Side-chain replacements in a minibinder against a PocR domain-containing protein

The target was a PocR domain-containing protein from Bacillota, in a sequence that may cover just one domain: METKEIIKCALKDYQNITGLRSYVVYDNTVIQSASEKNYFCKCLKSSSKALKKCEECTQETYENARSIDHECVYSCHAGLIKWAVPVKRGDFHCVIVSEGVLAMKQMEDADKWAKYLSREYQLDEAMLLKNFKIIQTMDEDQMNASIGLLKDLLSYRFAMAERKV

The starting binder was a minibinder of 76 residues: SAEAERKAAEAQAAVERLREMLAGATTDEQFDALFEGIAEVMRFVRNYPGFTPETKERFKDQLHAIKLKAMNARIQ

The site combined a target helix bearing E60, E63, N64, S67 and I68, a strand running from C72 to C76, and a further helical region that included Q106, K112, W113 and Y116. Helix 2 of the binder lay against the first of these, while helix 3 reached across all three. All structures and binding effects described here were inferred by computation, and none was observed experimentally. Each mutant was compared with the parent sequence, meaning the best design up to that point, and every replacement was in the binder.

1. M71Q was predicted to strengthen binding greatly. The methionine, on helix 3, had rested against target H77 and W113. Glutamine kept the W113 contact and formed hydrogen bonds to target S75 and the backbone of C76, while binder N72 gained one to target Q106. An amide on a side chain of similar length probably satisfied polar groups that methionine could only cover. This mutant became the parent sequence.

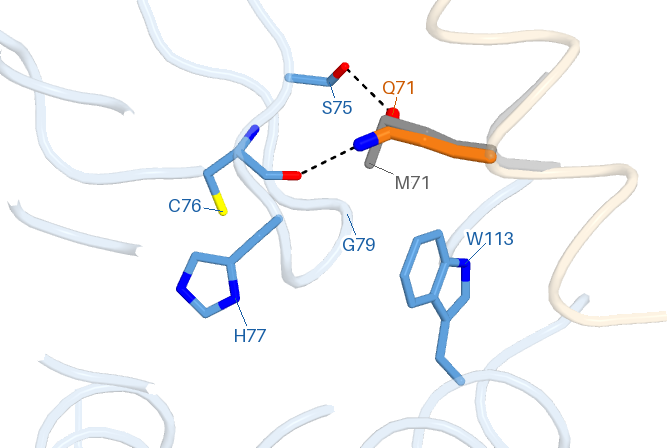
M71Q with target S75, C76, H77 and W113, showing the old side chain in gray, the new one in orange and target residues in blue. The close-ups each come from a single predicted structure, whose polar contacts are dashed; only those that persist from model to model count as bonds in the text.

2. With K56R, computed binding went down, and lysine was retained. Both side chains reached from helix 3 to target I68, and both were positively charged. The contacts did not explain the difference.

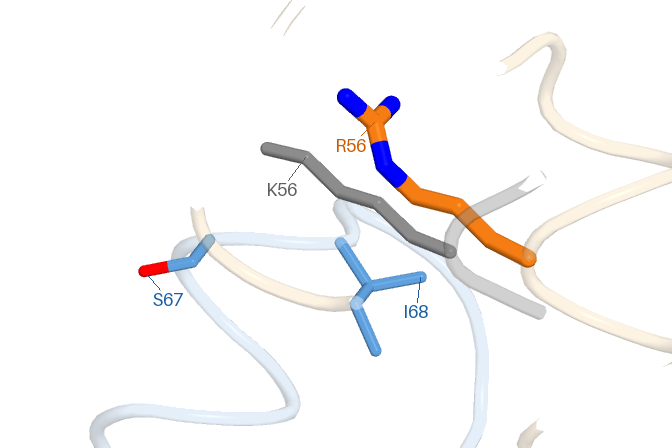
K56R beside target S67 and I68.

3. M42V was inferior by the score and was set aside. On helix 2, methionine had lain against target N64, whereas valine only grazed that residue and target E60. Binder R46 gained a salt bridge to target E60, but this apparently could not make up for a side chain too short to cover the same surface.

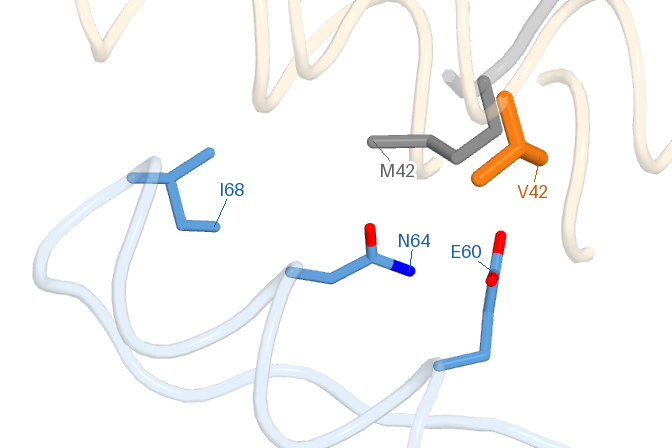
M42V with target E60, N64 and I68.

4. R46Y sent computed binding sharply down, leaving the parent sequence unchanged. This helix 2 arginine had stretched along target E63, N64 and S67, with a hydrogen bond to N64. Tyrosine touched target N64 and I68 and kept a backbone hydrogen bond to S67, but lost the bond to N64. Binder M42 also lost contact with target N64, and binder K60 with target I68. A rigid, uncharged ring seemed a poor match for this polar, acidic face.

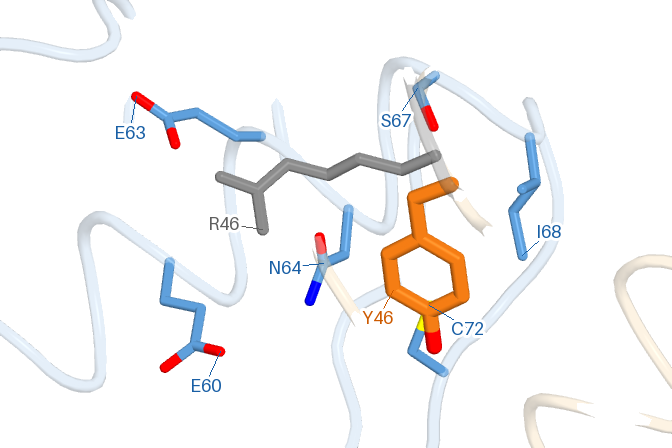
R46Y among target E60, E63, N64, S67 and I68.

5. The Q71V mutant was far inferior by the score, so glutamine stayed. No reliable model of the complex emerged, and the new contacts could not be read. Valine has no polar side-chain group, however, and could not have reproduced glutamine's hydrogen bonds to target S75 and C76, which was a likely cause.

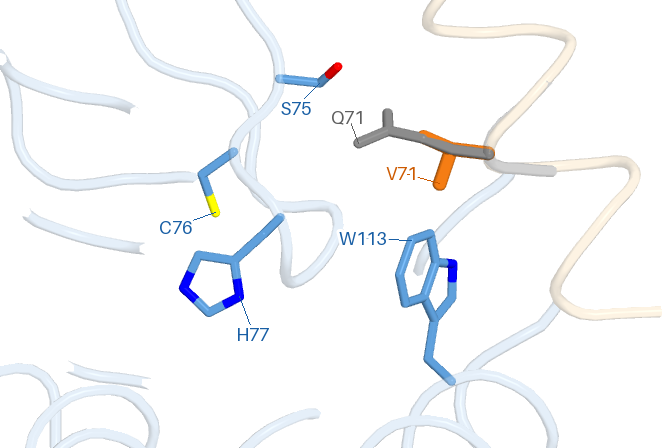
Q71V laid onto the parent sequence's pose, with target S75, C76, H77 and W113.

6. R46T was predicted to weaken binding greatly and was not kept. Threonine still touched target E63 and hydrogen-bonded to target N64, but the contacts with target S67 disappeared, as did the one between binder K60 and target C72. Read alongside the tyrosine mutant, this suggested that neither bulk nor a hydrogen bond sufficed without arginine's flexible reach and positive charge.

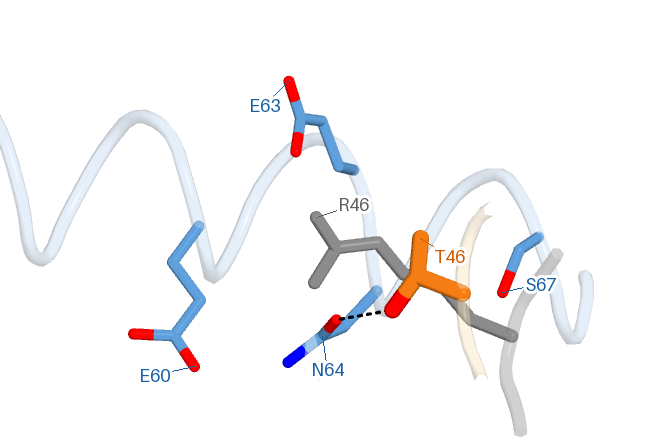
R46T facing target E60, E63, N64 and S67.

7. Computed binding fell steeply with P53F, and proline remained. Early in helix 3, the proline had only brushed target I68. Phenylalanine reached target H70, but binder K60 parted from target I68 and binder N72 lost its hydrogen bond to target Q106. Changes so far along the helix suggested that the large ring had altered how the whole helix sat.

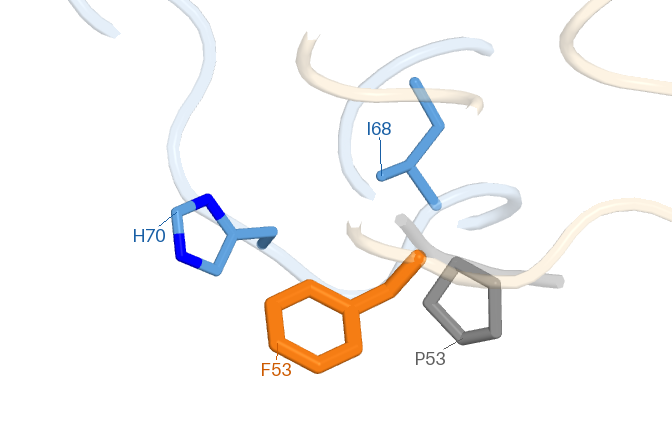
P53F near target I68 and H70.

8. I75L proved far inferior by the score and was dropped. Near the end of helix 3, isoleucine had nestled against target K112, W113 and Y116. The leucine mutant could not be placed on the target with confidence. Since the two residues are equal in size and similarly hydrophobic, this largely aromatic patch may have been sensitive to where the side chain branched.

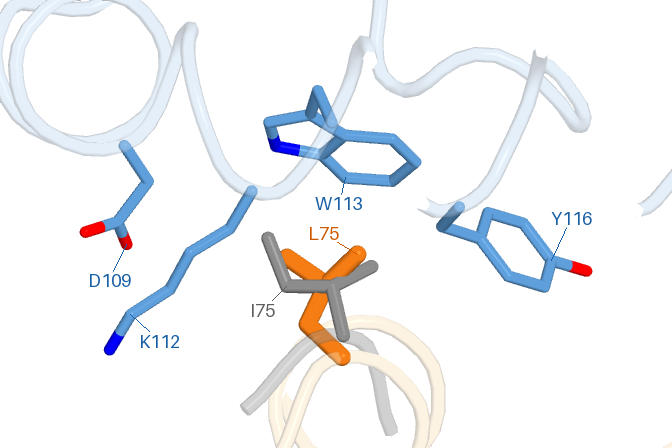
I75L with target D109, K112, W113 and Y116.

9. L68M left computed binding about level, and the parent sequence kept leucine. That helix 3 residue had made only glancing contact with target S75, I81 and Q106. Methionine settled more fully against I81, while binder N72 lost its hydrogen bond to target Q106. The gain and the loss may have cancelled.

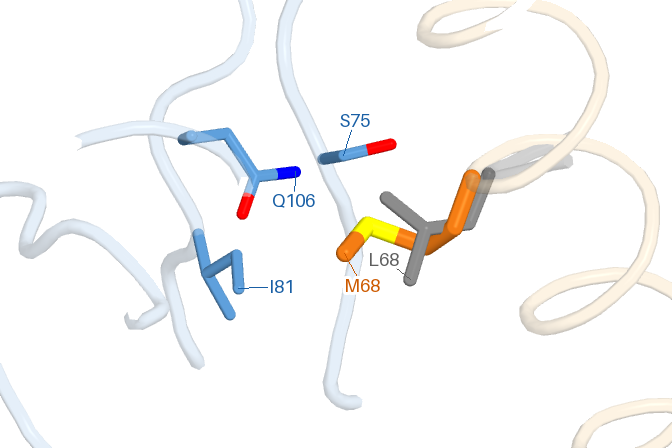
L68M beside target S75, I81 and Q106.

10. By the score, H64N was roughly equal to the parent sequence, and it was not adopted. Histidine on helix 3 had leaned on V73 and Y74 of the target strand. Asparagine preserved the Y74 contact and hydrogen-bonded to the V73 backbone. An accessible strand offers both side chains and backbone polar groups, and the two ways of engaging it appeared comparable.

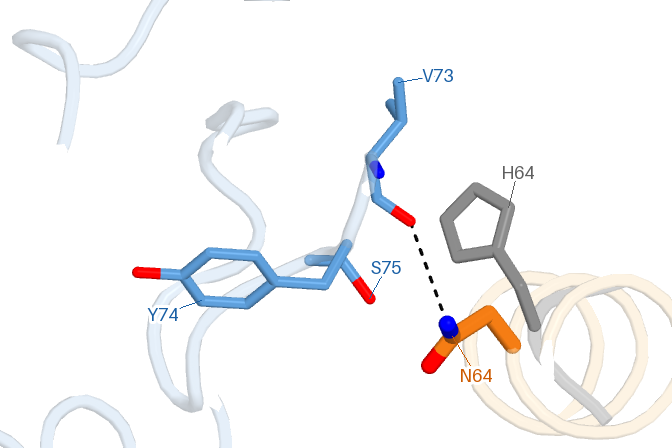
H64N along target V73, Y74 and S75.

11. With A39L, computed binding went up. Alanine on helix 2 had scarcely reached target E60, whereas leucine packed against it, and binder R43 and R46 both gained salt bridges to that glutamate. Glutamate has a nonpolar stem beneath its charged tip, so leucine may have covered the stem and helped orient the tip toward the arginines. The new parent sequence carried A39L and M71Q.

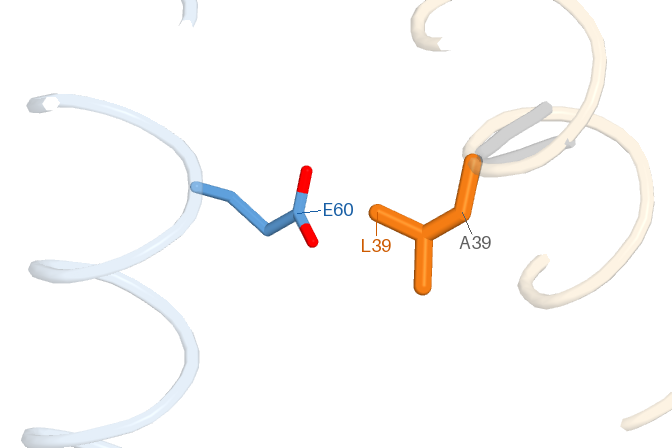
A39L next to target E60.

12. L68E was predicted to weaken binding severely and was discarded. Leucine had lightly touched target S75, I81 and Q106, and the mutant gave no dependable bound arrangement. Given that methionine had been tolerated, the likely difficulty was placing a negative charge, partly shielded from water, beside hydrophobic target I81.

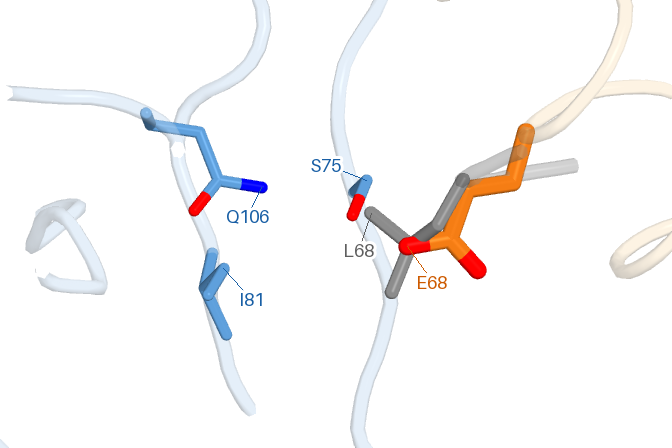
L68E with target S75, I81 and Q106.

13. M42L lowered computed binding, so methionine was kept. Leucine met target N64 as methionine had, and the contacts offered no clear cause. With valine also inferior by the score, one possibility was that this position preferred a flexible, unbranched chain.

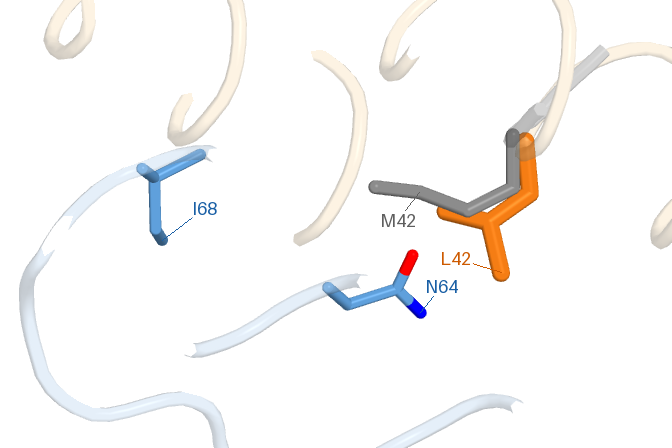
M42L near target N64 and I68.

14. Q71Y was inferior by the score, by a wide margin, and went no further. Its placement on the target was too uncertain to interpret. Tyrosine can form hydrogen bonds, but its hydroxyl sits beyond a bulky ring and probably could not meet target S75 and C76 as glutamine's amide had. Together with methionine and valine, it suggested that both size and polar geometry mattered here.

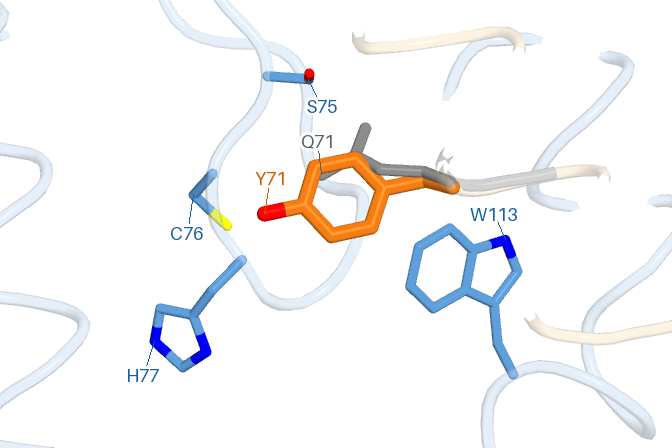
Q71Y laid onto the parent sequence's pose, beside target S75, C76, H77 and W113.

15. A large fall in computed binding followed Q76W, and the parent sequence stood. The binder's terminal glutamine, just beyond helix 3, had touched target K112 and hydrogen-bonded to it. No trustworthy complex was obtained with tryptophan. Loss of the amide, which can accept a hydrogen bond from lysine, and the added bulk were both plausible causes.

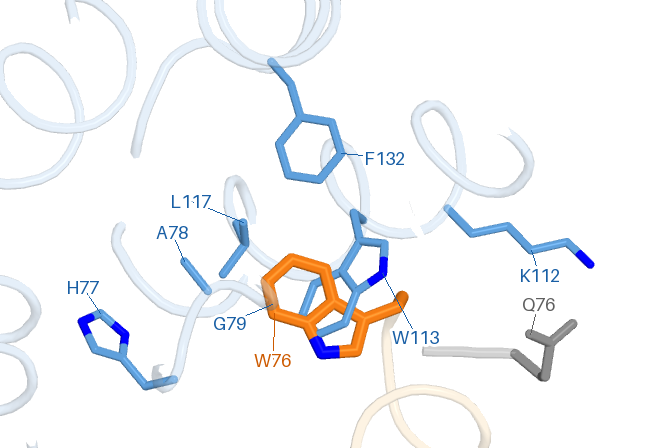
Q76W laid onto the parent sequence's pose, with target H77, K112, W113, L117 and F132.

16. R46N was predicted to weaken binding greatly, and arginine stayed. In this parent sequence it had formed a salt bridge with target E60 as well as contacting target E63, N64 and S67. The mutant's binding mode was unresolved. Like tyrosine and threonine, asparagine lacked the long, positively charged chain that seemed necessary to span those residues.

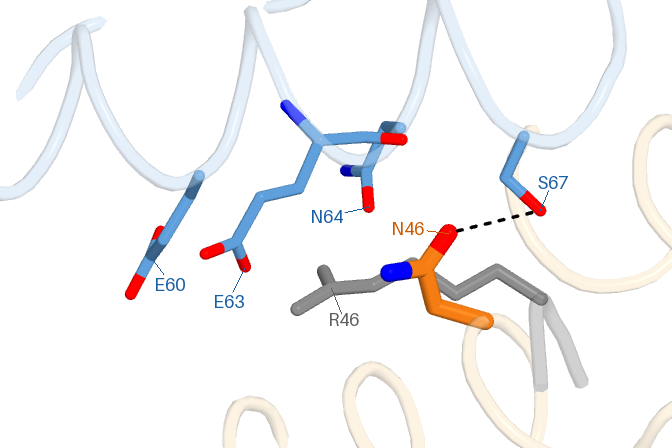
R46N facing target E60, E63, N64 and S67.

17. The K67R mutant was inferior by the score and was not carried forward. Both lysine and arginine hydrogen-bonded from helix 3 to the backbone of target S75. Binder R46 even gained a salt bridge to target E63, and binder E57 a contact with target H70, so the contacts left the decline unexplained.

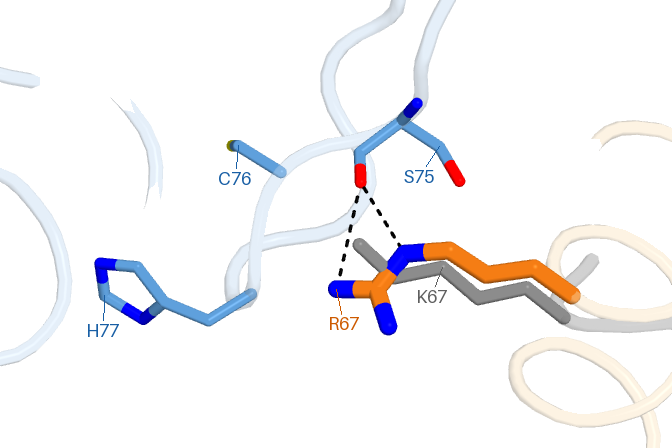
K67R beside target S75, C76 and H77.

18. K60I was superior by the score and entered the parent sequence. Lysine on helix 3 had lain against target I68 and C72, while isoleucine met target N64 instead. Binder P53 and E57 gained packing against target I68, and E57 hydrogen-bonded to target H70. In exchange, binder M42 lost its packing against target N64, and binder R46 its packing against target S67. A compact, uncharged side chain may have let the start of helix 3 settle more favorably on the target.

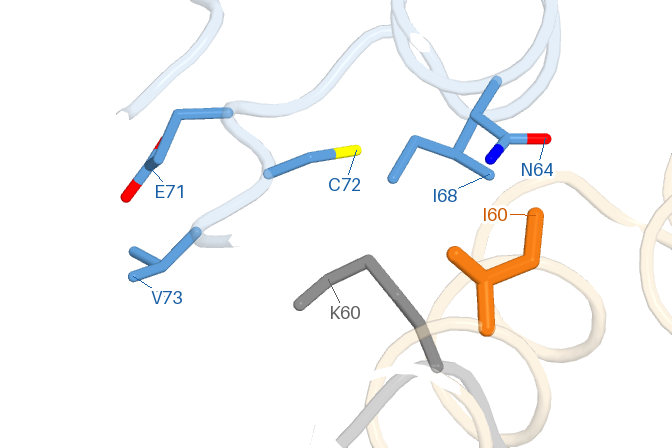
K60I among target N64, I68, E71, C72 and V73.

The best design overall combined A39L, K60I and M71Q, and was far superior to the starting binder by the score, with a confidently predicted interface. Its sequence was: SAEAERKAAEAQAAVERLREMLAGATTDEQFDALFEGILEVMRFVRNYPGFTPETKERFIDQLHAIKLKAQNARIQ

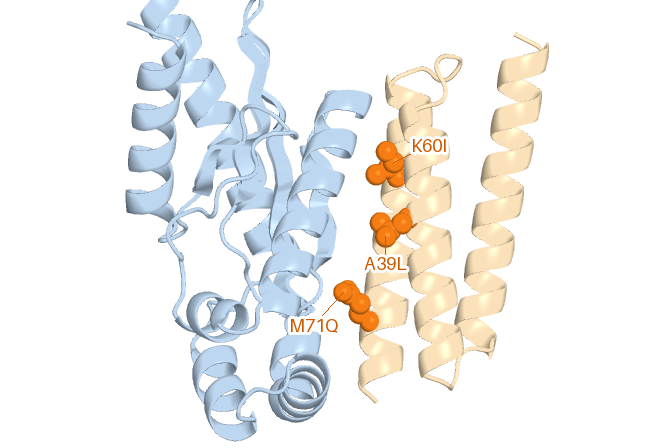
The whole final complex, with the target in pale blue, the binder in pale orange and the side chains that differ from the start as orange spheres.

Against the target's acidic helix, the predictions favored a mixture of positive charge and nonpolar packing. Binder R46 was central, with binder R43 also pairing with target E60 and binder L39 packing against it. Isoleucine was preferred to lysine at binder position 60. Methionine was preferred to valine or leucine at position 42, although that comparison preceded K60I.

Along the target strand and the aromatic patch beyond it, the predictions favored glutamine at binder position 71 for hydrogen bonds to target S75 and C76, isoleucine at 75 against target W113 and Y116, and glutamine at 76 beside target K112. There was some freedom at binder position 64, which accepted histidine or asparagine, and at 68, which accepted leucine or methionine. The predictions argued against large aromatic residues at binder positions 46, 53, 71 and 76, short side chains at 46 and 71, and a negative charge at 68. They also disfavored seemingly conservative replacements: arginine for lysine at 56 or 67, and especially leucine for isoleucine at 75.